# Editing a nanobody against a Zobellella metal-binding protein

A helical histidine stood at the centre of the modelled site on the target, a metal-binding protein from Zobellella. The starting nanobody reached it with its binding loops, CDR1, CDR2 and CDR3, while its framework lay against the target's C-terminal region. Every structure and every judgement of binding below came from computation rather than measurement.

Target sequence: MVQQRRLFNPETEMTHAHDLLHTLLAHARPVPATHIHAFVAERFGKAARFCTCSHQDLSLDELLPIMQAKGKLVLTEQGWQLNFAEVCAH

Starting nanobody: QVQLVESGGGMVQPGGSLRLSCAASGFISDDDIMSWVRRAPGKGPEWVSTISESLGIKNYADSVKGRFTISRDNAKNTLYLQMNSLKPEDTALYYCAAWIYYDADFHWGQGTQVTVSS

Structure prediction before any mutation:
Amino acid sequence: MVQQRRLFNPETEMTHAHDLLHTLLAHARPVPATHIHAFVAERFGKAARFCTCSHQDLSLDELLPIMQAKGKLVLTEQGWQLNFAEVCAH
Amino acid sequence: QVQLVESGGGMVQPGGSLRLSCAASGFISDDDIMSWVRRAPGKGPEWVSTISESLGIKNYADSVKGRFTISRDNAKNTLYLQMNSLKPEDTALYYCAAWIYYDADFHWGQGTQVTVSS
């Protein structure tokens, strides 16, 4: 059941960045910068901590710049979304 | 390795219809997400539509909602985009994309050109 992926034990479990990216892509629409914390809290919990392959115990505010620097996310006038710039012109 | 080949593009008049196809080869699981993304002349990429089989979700950009329909035929491993009531602003190179969860990355096709002009 999909809701089990949203439950976590904050003492033993962190949300991997891939789950955030997957969730943003499934939502599809850009998430305004003013709403991204609420969006994430609704889906992963207010106390969620995040990890990547090389980082542990991140807040959302720490994770977002990392995903942006890696080219996974972009922030536009419409909000946060997956980065589609890697699409090949040829 | 996933490979994607788009087809079905062409020239149509405003108000016309086209159906794009994207044939996938290689393994795509239920956790993977399929999308259509377009690039108009002189513009950056614009997300068009996304389908997630595992979540039962179809989503569309506001500019195409009500006119375009995304669908997938799992038996043929093929993604479709039905485009109705086409407008000149829909003119673009349309790409099929597969988001592979474990890679956290897109795999792209070569694109198929759609031109809407009188």
């Amino acid at each position: 059941m999909v809701q089990q992926r949203r439950l976590f034990n904050p003492e033993t479990e962190m949300t991997h960045a891939h789950d955030l990216l997957h969730t943003l892509l499934a939502h599809a629409r850009p998430v305004p910068a003013t709403h991204i914390h609420a969006f994430v809290a609704e889906r992963f919990g207010k106390a969620a901590r995040f990890c990547t392959c090389s980082h542990q115990d991140l807040s959302l505010d720490e994770l977002l710049p990392i995903m942006q620097a890696k080219g996974k996310l972009v922030l536009t006038e419409q909000g946060w979304q997956l980065n589609f710039a890697e699409v090949c012109a040829h | 390795q996933v490979q994607l080949v788009e087809s079905g593009g062409g020239m149509v008049q405003p108000g016309g219809s086209l159906r794009l196809s994207c044939a996938a080869s290689g393994f795509i699981s239920d956790d993977d997400i399929m999308s259509w993304v377009r690039r108009a002349p002189g513009k950056g990429p614009e997300w068009v539509s996304t389908i997630s089989e595992s979540l039962g979700i179809k989503n569309y950009a506001d500019s195409v909602k009500g006119r375009f329909t995304i669908s997938r035929d799992n038996a043929k491993n093929t993604l479709y985009l039905q485009m109705n009531s086409l407008k000149p602003e829909d003119t673009a190179l349309y790409y099929c994309a597969a988001w592979i969860y474990y890679d956290a990355d897109f795999h792209w096709g070569q694109g198929t050109q759609v031109t809407v002009s009188s």

Residues were numbered sequentially along each chain, not by an antibody scheme. Each edit was made on, and compared with, the best design up to that point, called the template.

## Trial 1: tryptophan 99 to tyrosine

Once tryptophan 99 was changed to tyrosine, the predicted interaction weakened sharply. In CDR3, Trp99 had rested against the target's Leu21, Leu25 and Leu82, whereas the variant could not be placed reliably. Tyrosine's smaller ring and polar hydroxyl probably suited this leucine patch less well.

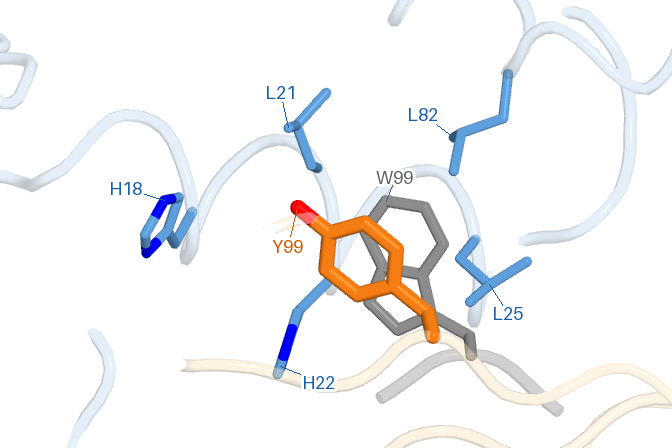
Binder tryptophan 99 (gray) to tyrosine (orange), with target residues including Leu21, Leu25 and Leu82 in blue. Dashes in these pictures mark polar contacts in a single prediction; only those that persist from model to model count as bonds in the text.

## Trial 2: phenylalanine 106 to valine

The binder was altered by changing phenylalanine 106 to valine, and its modelled grip was thereby loosened. The CDR3 ring had covered the target's Leu25, Leu82 and Phe84. No dependable pose emerged with valine, which was also hydrophobic but presumably too short to span that surface.

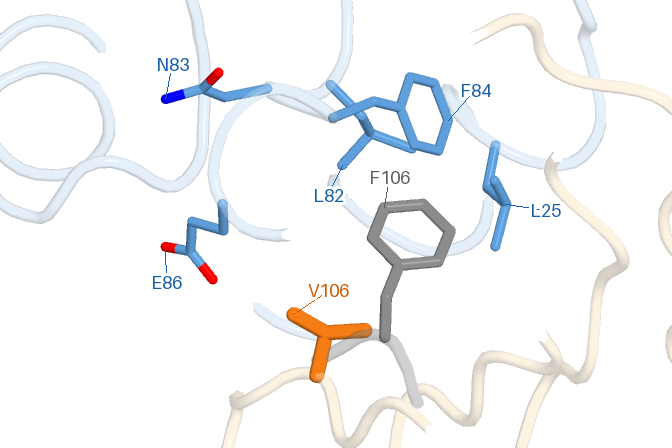
Phenylalanine 106 to valine, with target Leu25, Leu82 and Phe84.

## Trial 3: alanine 104 to histidine

The predicted grip of the alanine 104 to histidine variant loosened greatly. Ala104, in CDR3, had touched the target's His18 and made a backbone hydrogen bond to its Lys72. The variant's placement was uncertain, but an imidazole ring may have been too bulky where a methyl group had sat.

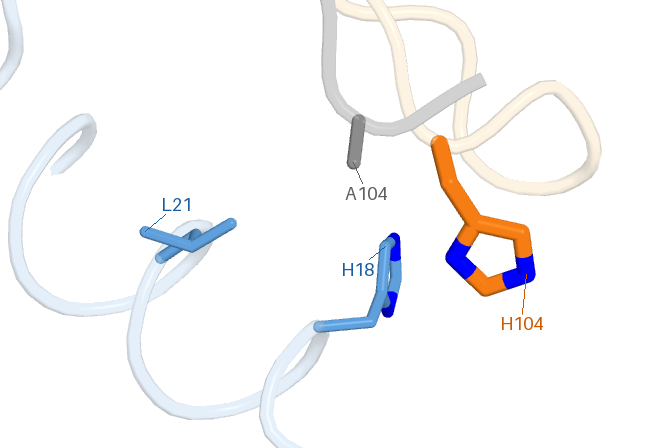
Alanine 104 to histidine, with target His18 and Leu21.

## Trial 4: serine 35 to tyrosine

Computed affinity after the serine 35 to tyrosine edit stood below that of the template. This CDR1 serine had only grazed the target's Leu25, and the variant yielded no trustworthy complex. A large ring here may have crowded the interface instead of extending it.

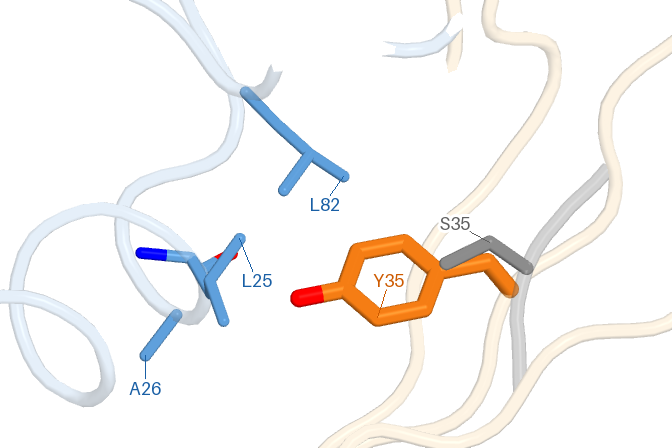
Serine 35 to tyrosine, with target Leu25, Ala26 and Leu82.

## Trial 5: tryptophan 99 to threonine

Tryptophan 99 to threonine was predicted to bind far more loosely than the template. No reliable arrangement replaced the indole's contacts with the target's Leu21, Leu25 and Leu82. Small and polar, threonine probably left much of that hydrophobic patch uncovered.

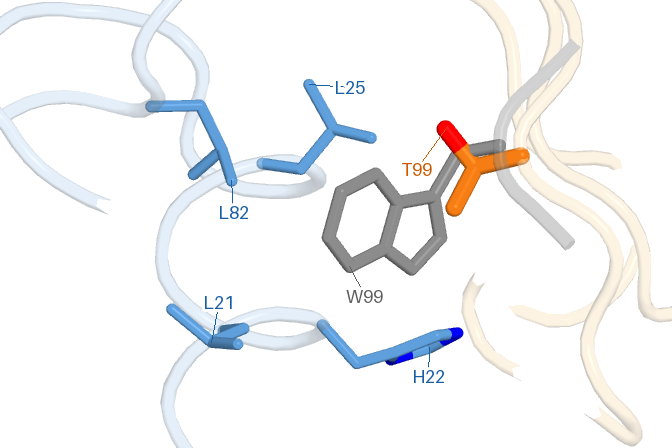
Tryptophan 99 to threonine, laid onto the template's pose, with target Leu21, Leu25 and Leu82.

## Trial 6: alanine 104 to glycine

Once alanine 104 became glycine, the predicted interaction strengthened. Gly104 gave up the packing against the target's His18 but kept the backbone hydrogen bond to Lys72, while the binder's Trp99 gained contact with His18 and His22 of the target. Removing the methyl group may have let CDR3 settle closer to the helix, a reading consistent with the poor result for the larger histidine. The edit was carried into the template.

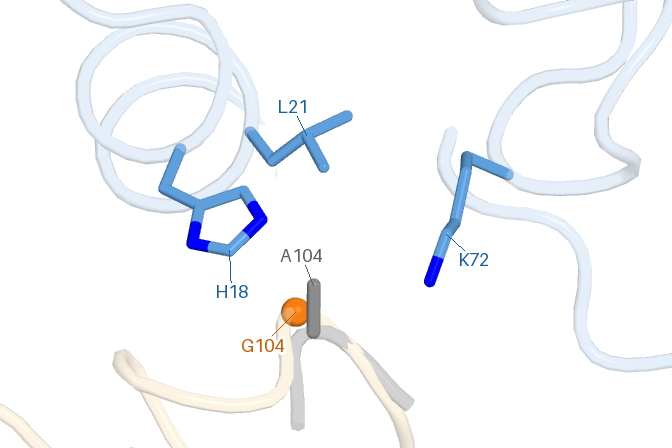
Alanine 104 to glycine, with target His18, Leu21 and Lys72.

## Trial 7: tyrosine 101 to threonine

The binder was altered by changing tyrosine 101 to threonine, which greatly loosened its computed grip. In the template, this CDR3 tyrosine lay against the target's Arg6, Leu7, His18, Asp19 and His22, with a hydrogen bond to Asp19 and a backbone hydrogen bond to His18. The variant found no convincing position. Threonine retained a hydroxyl but probably lacked the ring's reach and breadth.

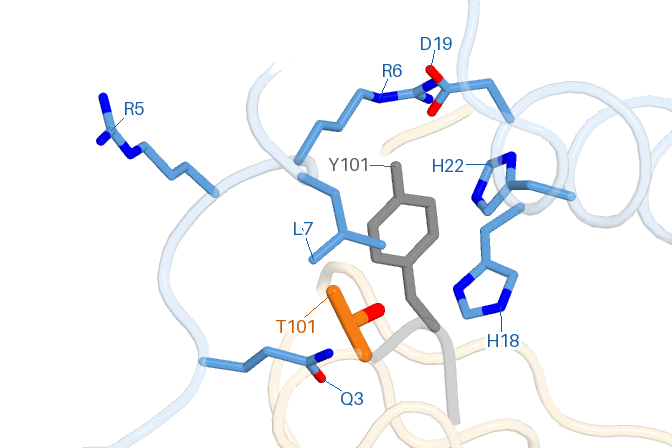
Tyrosine 101 to threonine, laid onto the template's pose, with target Arg6, Leu7, His18, Asp19 and His22.

## Trial 8: serine 54 to tyrosine

The modelled grip of the serine 54 to tyrosine variant loosened. At this CDR2 position, both side chains merely brushed the target's His22. Elsewhere, the binder's Tyr60 lost its backbone hydrogen bond to target Arg29, and its Tyr101 lost contact with target Arg6. The added bulk seemed to shift the fit without supplying useful packing.

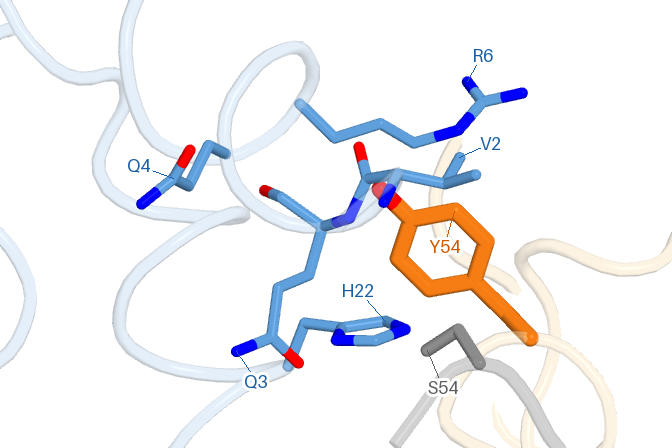
Serine 54 to tyrosine, with target Gln3, Arg6 and His22.

## Trial 9: tyrosine 101 to asparagine

Predicted affinity after the tyrosine 101 to asparagine edit stood far below that of the template. The new contacts could not be established. Although an amide could form hydrogen bonds, it was unlikely to replace the aromatic face that had met the target's His18 and His22.

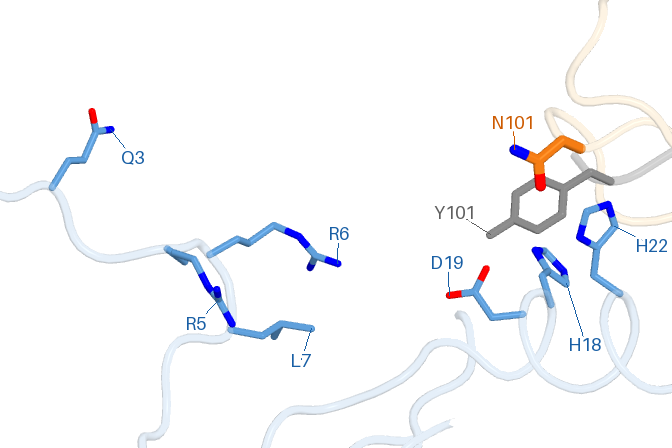
Tyrosine 101 to asparagine, with target His18, Asp19 and His22.

## Trial 10: tyrosine 101 to aspartate

Tyrosine 101 to aspartate was computed to be a much looser binder than the template, and its pose remained unresolved. The edit put a negative charge where tyrosine had hydrogen-bonded to the target's Asp19. Repulsion may have contributed, but the neutral replacements also fared badly, pointing to loss of the ring as the shared cause.

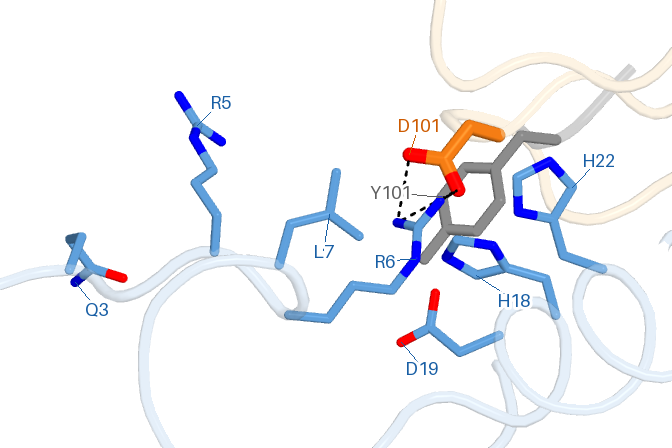
Tyrosine 101 to aspartate, with target Arg6, His18, Asp19 and His22.

## Trial 11: tyrosine 101 to valine

Once tyrosine 101 was changed to valine, the modelled interaction weakened severely. No credible complex showed what became of the contacts with the target's His18, Asp19 and His22. Hydrophobic character alone appeared insufficient, since valine offered neither tyrosine's length nor its hydroxyl.

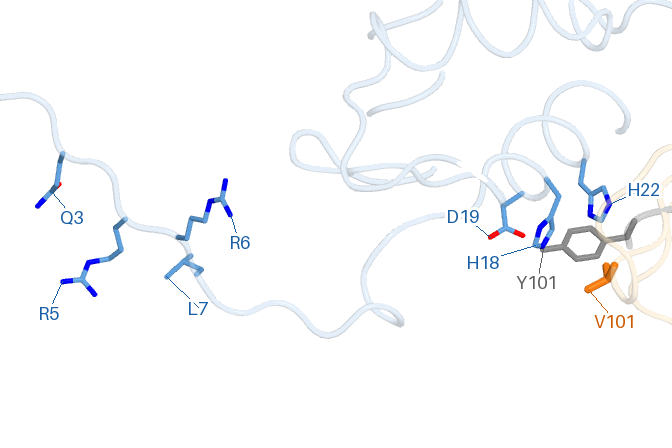
Tyrosine 101 to valine, with target Leu7, His18, Asp19 and His22.

## Trial 12: tyrosine 102 to arginine

The binder was altered by changing tyrosine 102 to arginine, and its predicted grip was thereby much loosened. Tyr102 had made only glancing contact with the target's Leu7 and His18, and the variant had no well-defined pose. Such light contacts did not explain so large a loss, although the ring may have helped shape CDR3.

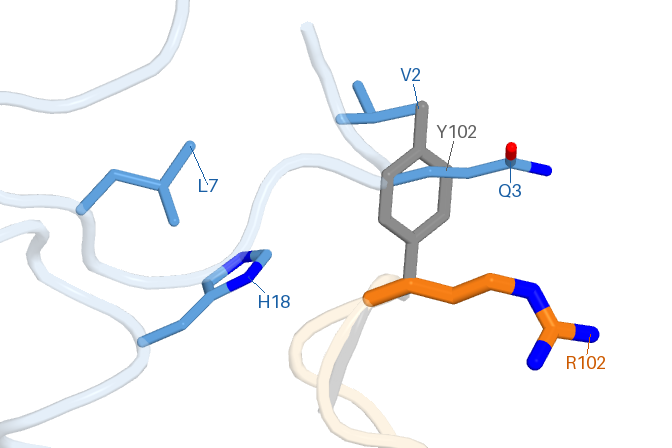
Tyrosine 102 to arginine, with target Leu7 and His18.

## Trial 13: aspartate 103 to glutamate

The computed grip of the aspartate 103 to glutamate variant tightened. Either acid at this CDR3 position only skimmed the target's His18 and Lys72, so direct contacts did not account for the gain. The binder's Asn59 stopped packing against target Ala28, and its Asp105 no longer sat near the like-charged target Glu86. The longer side chain may have adjusted the loop enough to ease that repulsion. Glu103 joined Gly104 in the template.

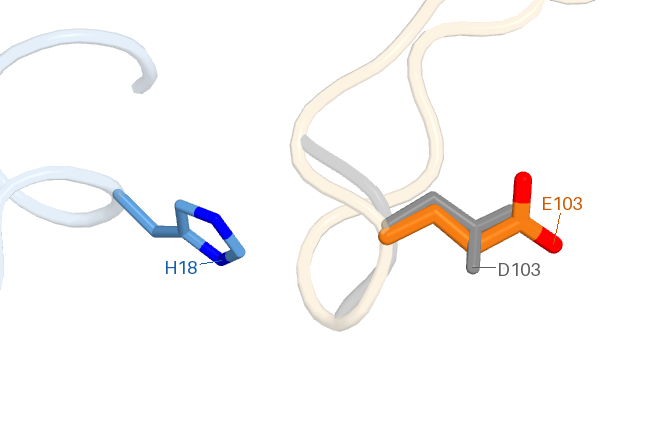
Aspartate 103 to glutamate, with target His18.

## Trial 14: tryptophan 99 to leucine

Expected affinity after the tryptophan 99 to leucine edit stood far below that of the template. Trp99 by then spanned the target's His18, Leu21, His22 and Leu25, whereas the variant could not be positioned with confidence. Leucine matched the target's leucines chemically but probably could not cover both them and the histidines.

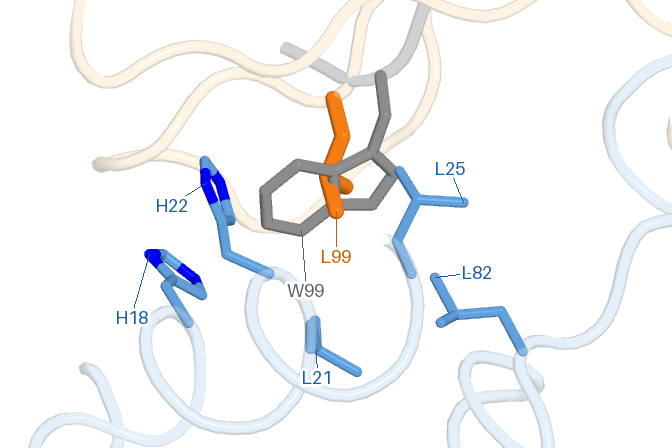
Tryptophan 99 to leucine, with target His18, Leu21, His22 and Leu25.

## Trial 15: tryptophan 99 to valine

Tryptophan 99 to valine was predicted to hold far more loosely than the template, with no settled pose against the target's helix. Aromatic, polar and aliphatic replacements had all fared poorly and were all smaller than tryptophan, suggesting that the position depended on the broad, flat indole.

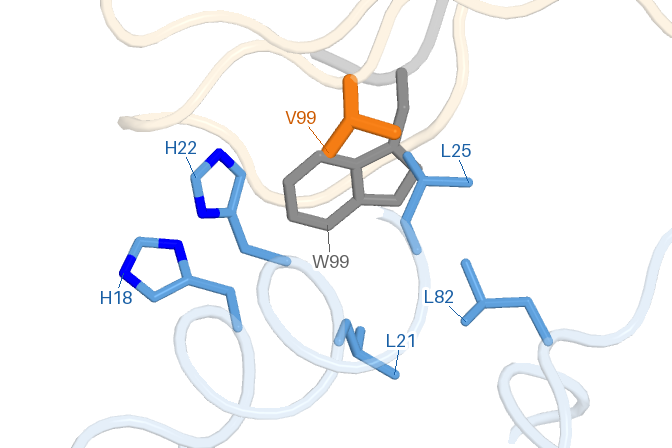
Tryptophan 99 to valine, with target His18, Leu21, His22 and Leu25.

## Trial 16: serine 52 to valine

Once serine 52 became valine, the predicted interaction strengthened. The CDR2 serine had scarcely reached the target's His22, whereas valine nestled against its Ala26. This small hydrophobic contact apparently outweighed the loss of packing between the binder's Leu55 and target His22. The edit was kept.

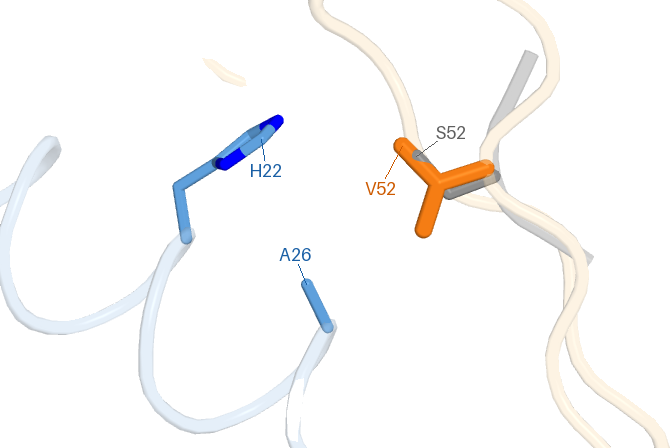
Serine 52 to valine, with target His22 and Ala26.

## The design with Val52, Glu103 and Gly104

The best design combined serine 52 to valine, aspartate 103 to glutamate and alanine 104 to glycine. It was predicted to bind far better than the starting nanobody, and its interface was modelled with confidence.

Final sequence: QVQLVESGGGMVQPGGSLRLSCAASGFISDDDIMSWVRRAPGKGPEWVSTIVESLGIKNYADSVKGRFTISRDNAKNTLYLQMNSLKPEDTALYYCAAWIYYEGDFHWGQGTQVTVSS

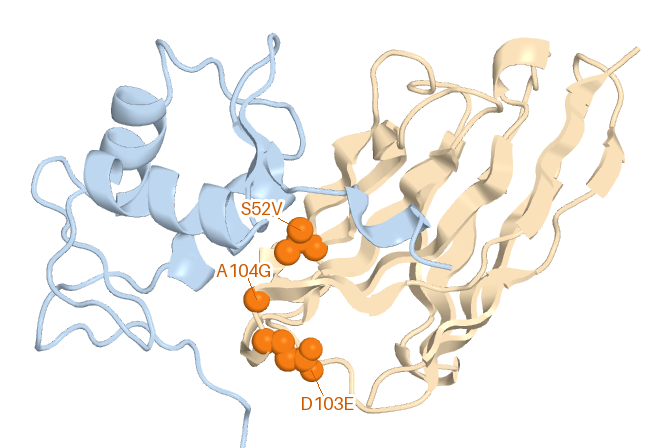
The whole final complex, with the target in pale blue, the binder in pale orange and the side chains that differ from the start as orange spheres.

## What the predictions favored

The predictions favored large aromatic side chains in CDR3: tryptophan at 99 over the target's His18, Leu21, His22 and Leu25; tyrosine at 101, lying against those histidines and hydrogen-bonding to target Asp19; and phenylalanine at 106 over target Leu25, Leu82 and Phe84. Around them, modest changes were preferred, namely glycine at 104, glutamate at 103 and a compact hydrophobic valine at 52.

In the final model, the binder's Val37, Pro45, Trp47, Tyr95 and Trp108 formed a largely hydrophobic framework surface against target Phe84 and Val87. Its Asp62 and Asp105 made salt bridges with target Arg29 and Lys72, respectively. None of these binder positions was edited, so their preferences remained untested.

The predictions argued against smaller side chains at binder positions 99, 101 and 106, against bulky rings at 35, 54 and 104, and against arginine in place of Tyr102.